Side-chain swaps in a minibinder against a Microvirga restriction endonuclease

The target was a restriction endonuclease from Microvirga guangxiensis, or possibly one domain of it. Its site comprised an exposed β-strand and the helices and loops on either side.

Target sequence: MIVHSPTQRDRGAIVQVKHRSSGKLGRVSEREVIDVLRARERYPIKNPFMVLVTTGSVEPSGHAIARVHEITVVDYSTLGRVGDVIRSELYEGMNA

Starting minibinder, 94 residues: MEPEPLRRERHTIRLGPDTTIDIESRISADGRTAEFLIYLRVGDRERLLLVIPLNVPLTPEEREDLREMLRVIRDNLPEPLRPAIDYIARRVLN

Modelled complex:
């Protein structure tokens, strides 16, 4: 059964952590965002919430790729959404 | 396209008599990348909740950057999962 509700089962999350470039431009490239797409195929999570976490900025082309593929690019203020997804999956798993 | 793990470890955090958080770490052969798979296990059921792929830091600046990112992730996760982040920090920041 495919459901659009916040309780979509087996969602989980993939949180790719990327270092800011060592003091230079400090930007995450589009190639590094594409790595998140490749990660999606490596793990047995049917509908993962895809997240890229970085302390640096993301190049405009990286933001464009993320938007097209529904990858959330997180500054610190938006990580709460990851927490909500994981909390839902955790408590659903514990109560099943 | 399978994971290419050469060094695998598993760490378990017990939440209750029937419930654990299991962390599978996979570190690449060259030691430059790592991925941490965080499972919830209830009885005989296992569910992959969260995967954290990362680059192993090589410089003091990268270590501090990763420490900050892990702290922020930890602060935003449900309490039962926070020790898993602490484990990850021990594995990659030492």
């Amino acid at each position: 059964m495919i459901v659009h509700s916040p309780t979509q089962r087996d969602r989980g999350a993939i949180v790719q952590v990327k270092h800011r470039s060592s003091g230079k431009l400090g930007r995450v490239s589009e190639r590094e965002v594409i790595d998140v797409l490749r990660a999606r195929e490596r793990y047995p999570i049917k509908n993962p919430f895809m997240v890229l976490v970085t302390t640096g900025s993301v190049e405009p082309s990286g933001h464009a790729i993320a938007r097209v593929h529904e990858i959330t690019v997180v500054d610190y203020s938006t990580l709460g959404r990851v927490g909500d997804v994981i909390r839902s999956e955790l408590y659903e798993g514990m109560n099943a | 396209m399978e994971p290419e793990p050469l060094r695998r470890e598993r760490h378990t955090i017990r939440l209750g008599p029937d419930t654990t958080i299991d962390i599978e770490s996979r570190i690449s052969a060259d030691g430059r990348t790592a991925e941490f798979l965080i499972y919830l296990r209830v009885g005989d059921r296992e569910r992959l909740l969260l995967v954290i792929p990362l680059n192993v830091p090589l410089t003091p600046e990268e270590r501090e950057d990763l420490r900050e990112m892990l702290r922020v992730i930890r602060d935003n996760l449900p309490e039962p999962l926070r020790p898993a982040i602490d484990y990850i920090a021990r594995r990659v920041l030492n």

The binder's fourth strand paired with target residues A13 to V17, next to target Y43. Its first helix and the residues beyond ran from target H19 to the target helix bearing I86 and L90. Each mutant was compared with the baseline, the best design up to that point, and every swap was in the binder. All structures were predicted by computer, and the outcomes came from scoring their interfaces rather than from measurement.

The first mutant was D65N+M69L, in the first helix. D65 had hydrogen-bonded to target T55 and the R20 backbone, while M69 lay against target V17 to H19 and V53 to T55. The mutant ranked higher and became the baseline. N65 lost the bond to T55, and L69 kept all the neighbours except K18. Leucine may have filled this largely nonpolar patch with less flexibility to lose, though neither swap was tested alone.

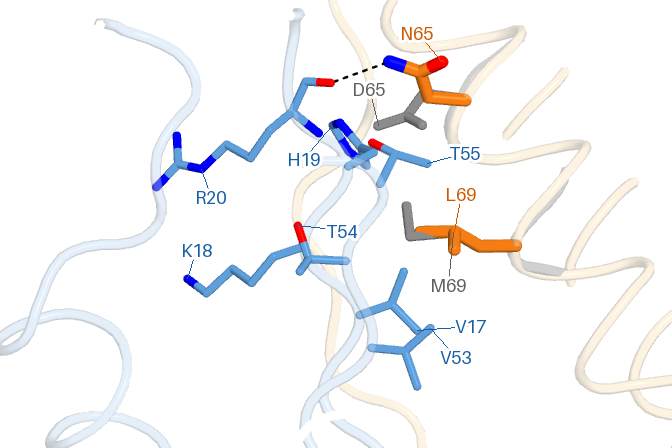
D65N+M69L near target V17 to R20 and V53 to T55, with old side chains gray, new ones orange and target residues blue. These views use one predicted model apiece and draw its polar contacts as dashes; the text follows the consensus of the predictions, so the two can differ.

In L40F+R45M+N76Q, the third-strand leucine had touched target L90, G93 and M94, the fourth-strand arginine had grazed target A96, and the first-helix asparagine had met target L79. The combination was predicted to diminish binding greatly. F40 and M45 held no lasting contact, while Q76 reached target G80, G83 and R87. Binder R47 also lost its salt bridges, so a looser hold near the target's C-terminus was a possible cause.

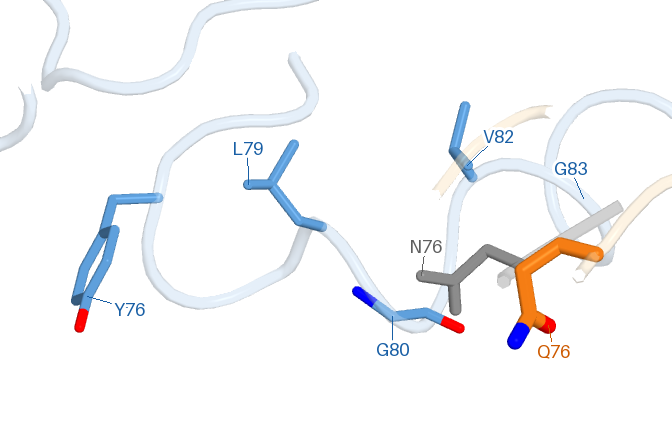
N76Q beside target L79, G80 and G83.

E35K+L66Y+L81I altered a third-strand glutamate that bonded to target R42 and Y43, along with helical leucines that touched target H19 and, faintly, I86. This mutant ranked far lower, and it could not be placed reliably on the target. Lysine facing target R42 may have turned attraction into repulsion, although the bulky tyrosine could also have interfered.

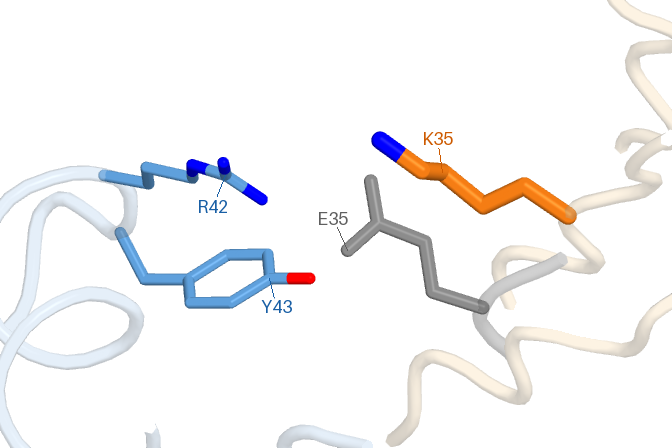
E35K beside target R42 and Y43.

Before R47M+L50N+E61Q, binder R47 formed salt bridges with target D10, E89 and E92, its strand neighbour L50 rested on target A13, V15 and I86, and helical E61 bonded to target S21 and S22. The result was far inferior by the score, with no dependable binding geometry. Removing charge pairs and putting an amide among nonpolar groups were both plausible costs.

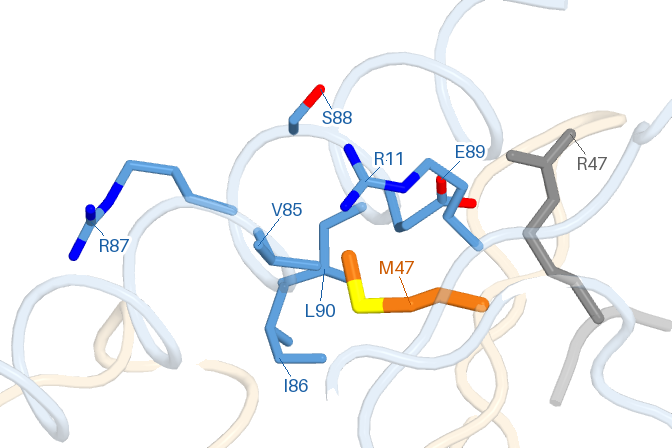
R47M, laid onto the baseline's pose, near target R11, E89 and L90.

L48D+V56A replaced a fourth-strand leucine lying against target P44 and I45 and a loop valine that brushed target H19. It ranked far below the baseline, and the prediction settled on no clear complex. Aspartate is costly to strip of water, which probably made it a poor partner for proline and isoleucine.

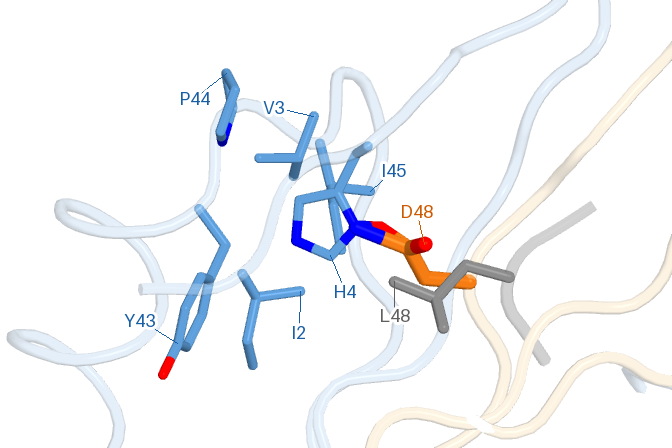
L48D near target Y43, P44 and I45.

I52V+L69I involved a strand residue in light contact with target V15 and V17, and the helical leucine on target V17, H19 and V53 to T55. The pair was predicted to diminish binding. V52 kept its light contacts, whereas I69 no longer reached target T54. Isoleucine branches close to the backbone and may have suited this helical site less well.

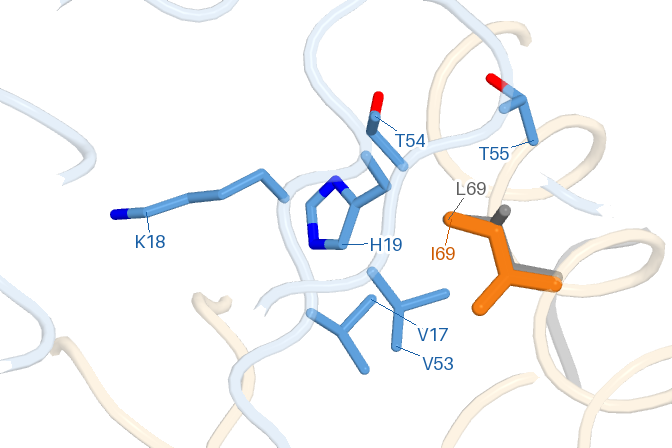
L69I among target V17, H19 and V53 to T55.

The single swap L40Y changed the leucine facing target L90, G93 and M94. It was predicted to boost binding and was carried forward. Y40 touched only M94, but binder L49 gained target G93 and M94, and binder L69 gained target L79. Improved packing elsewhere apparently outweighed the loss of binder R47's salt bridges to target E89 and E92. Phenylalanine had made no lasting contact here, so either the hydroxyl or the earlier companion swaps presumably made the difference.

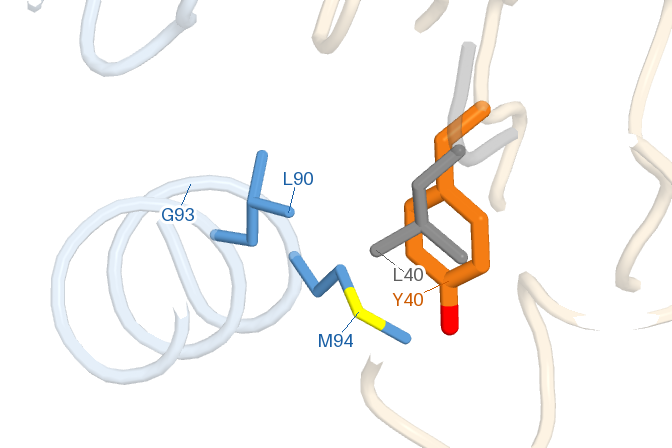
L40Y beside target L90, G93 and M94.

E62D shortened a first-helix side chain that leaned on target H19 and S21. The ranking was essentially unchanged, and the baseline stood. D62 stayed on H19 and hydrogen-bonded to S21, a gain perhaps offset by contacts lost elsewhere with target L79 and R87.

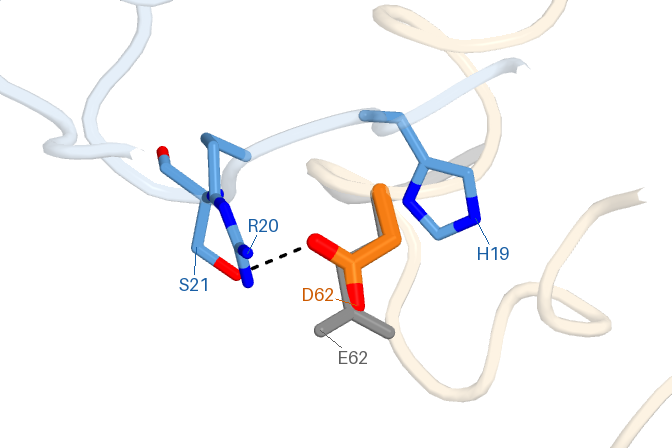
E62D beside target H19, R20 and S21.

E61H+E62N replaced adjacent glutamates, both touching target S21 and the second also target H19. By the score, this mutant was inferior. H61 remained on S21 and N62 bonded to H19, but binder N55 and N65 lost bonds to target H19 and R20. Since other contacts were gained, the exchanges offered no clear explanation.

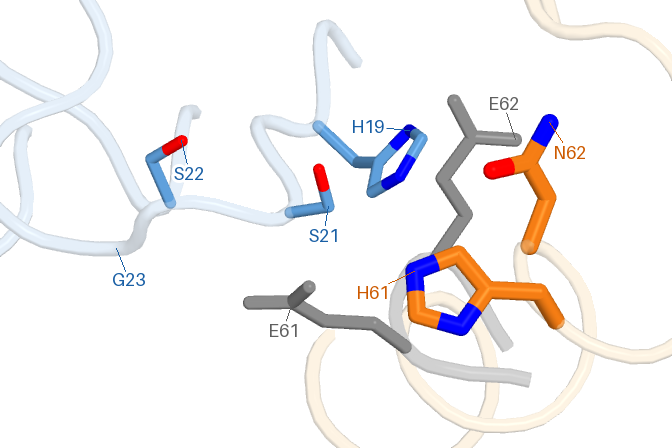
E61H+E62N near target H19, S21 and S22.

In E61Q+V72N, also in the first helix, the glutamate had rested on target S21 and the valine on target L79 and V82. The mutant ranked higher, and both swaps entered the baseline. Q61 kept S21, N72 kept only L79, and binder N55 gained hydrogen bonds to target H19. A small resettling of the binder may have helped, but the credit could not be divided.

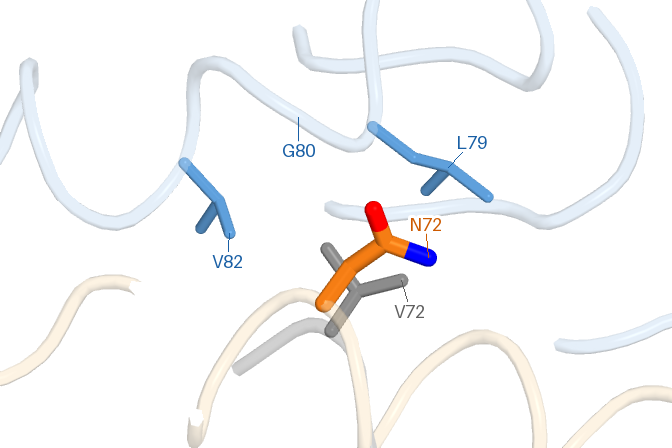
V72N beside target L79, G80 and V82.

P53K+N72V changed a fourth-strand proline lying on target I14, Q16 and Y43, and reverted the asparagine touching target L79. It ranked lower. K53 added a backbone bond to target V15 and reached A39 but left I14, while V72 still met L79. The decline was consistent with a preference for N72, though lysine could equally have been responsible.

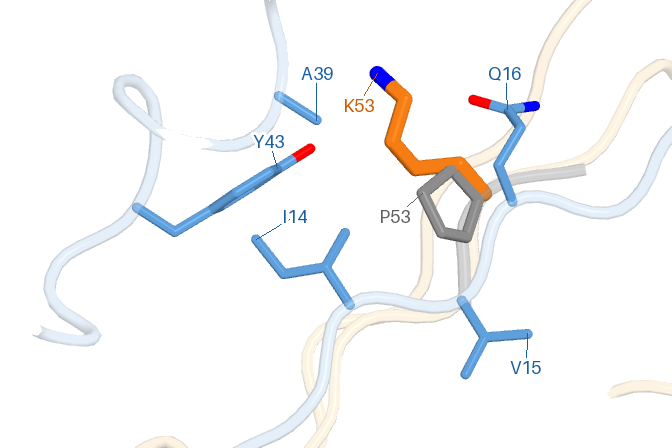
P53K near target I14 to Q16, A39 and Y43.

P57H+N76Q exchanged a loop proline that skimmed target H19 and an asparagine in contact with target G80, G83 and R87. Predicted binding stayed about level, and neither swap was kept. H57 found no regular partner, and Q76 added bonds to the backbone of target G83 and D84. Losses along target I14 to Q16 may have cancelled that gain.

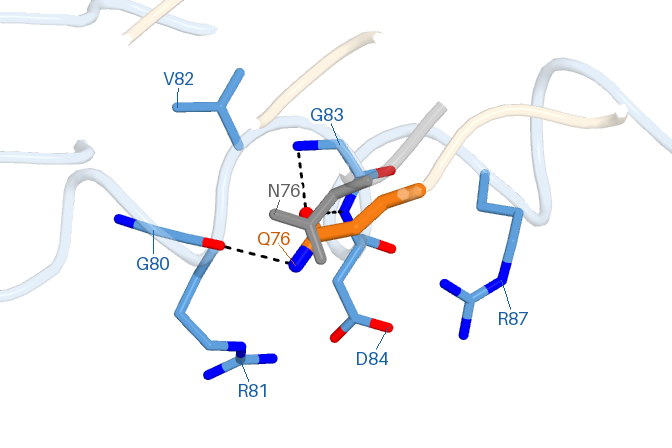
N76Q beside target G80, G83, D84 and R87.

P53R+I73L+I88V combined swaps at the proline on target I14, Q16 and Y43, a first-helix isoleucine on target V82, and a second-helix isoleucine without stable target contact. The mutant was superior by the score and became the baseline. R53 added a backbone bond to target V15, hydrogen-bonded to target Q16 and Y43, and touched target A39, although it lay near the like charge of target R42. L73 stayed on V82, and V88 remained uninvolved. Arginine's branched polar tip, which made bonds that lysine had not, may have contributed alongside the other swaps.

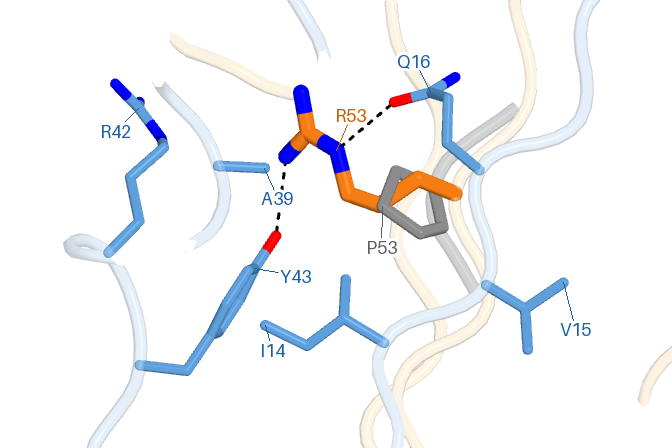
P53R near target Q16, A39, R42 and Y43.

R45K+R47E replaced fourth-strand arginines that bonded to the backbone of target A96 and G93, respectively. These swaps were predicted to diminish binding. K45 lost its hold, while E47 and binder Y40 turned to target T7 and P6. A carboxylate cannot donate a hydrogen bond to a backbone carbonyl, which may partly explain the retreat from the target's C-terminus.

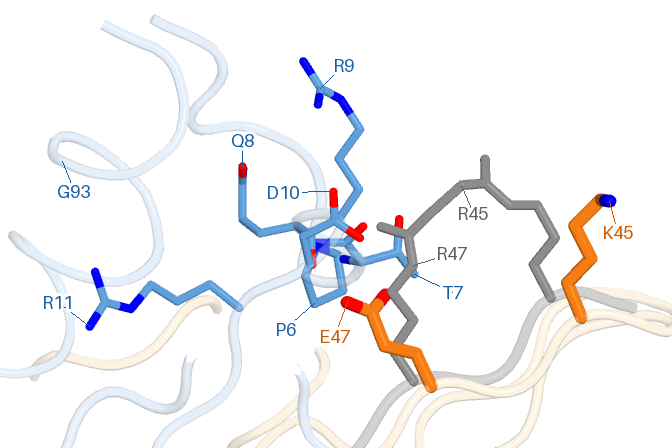
R45K+R47E near target P6 to R11 and G93.

V51P+I52Q fell within the paired strand, where V51 made backbone bonds to target A13 and V15 and touched target I14 and Y43, and I52 just reached V15. The mutant ranked far lower, and no trustworthy arrangement of the chains emerged. Proline lacks a backbone amide hydrogen and probably broke the pairing, though glutamine may have added to the damage.

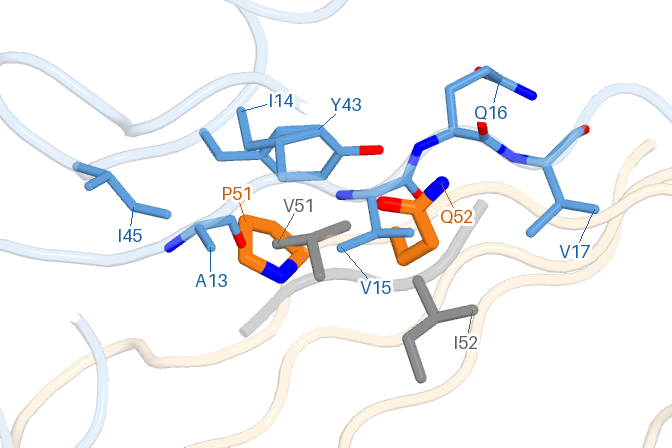
V51P+I52Q, laid onto the baseline's pose, beside target A13 to V17 and Y43.

R53F removed the arginine that bonded to target Q16 and Y43 and lay against target A39. On its own, this swap was predicted to diminish binding sharply. F53 preserved the backbone bonds to target V15 and V17, but its side chain met only Q16. Strand pairing thus seemed insufficient here, with a rigid nonpolar ring unable to match arginine's reach and hydrogen bonding.

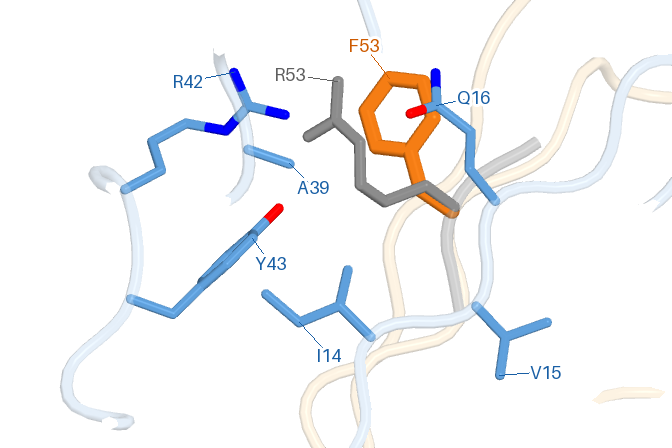
R53F near target Q16, A39, R42 and Y43.

The best design overall carried L40Y+P53R+E61Q+D65N+M69L+V72N+I73L+I88V. It ranked far higher than the starting design, and its interface was predicted with confidence.

Final sequence: MEPEPLRRERHTIRLGPDTTIDIESRISADGRTAEFLIYYRVGDRERLLLVIRLNVPLTPQERENLRELLRNLRDNLPEPLRPAIDYVARRVLN

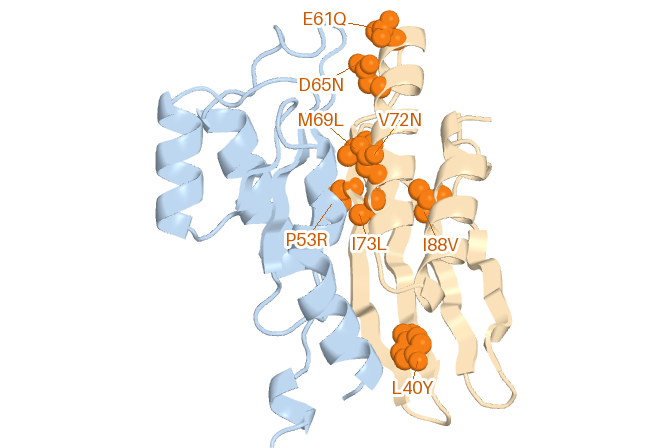
The final complex, with the target pale blue, the binder pale orange and side chains that differ from the start as orange spheres.

Against this target, the predictions favored a binder strand whose backbone paired with target A13, V15 and V17 through positions 49, 51 and 53. Nonpolar L48, L50 and V51 covered the adjoining surface, while E35 and R53 supplied hydrogen bonds to target Y43. Near the target's C-terminus, the preferred binder residues were Y40 on target M94 and arginines at 45 and 47. On the helical side, they were leucines at 69 and 73 against target valines, neutral amides at 61, 65 and 72, and the nonpolar L77, P78 and L81 around target L90.

Among the retained swaps, only Y40 and R53 were supported by single-swap comparisons, and the rest were inferred from combinations. The predictions disfavored phenylalanine at binder position 53, as well as mutants that put proline at 51, charged or polar groups at 48 or 50, or reversed charges at 35 or 47. Extra hydrogen bonds at 62 or 76 brought no predicted benefit when contacts elsewhere were lost.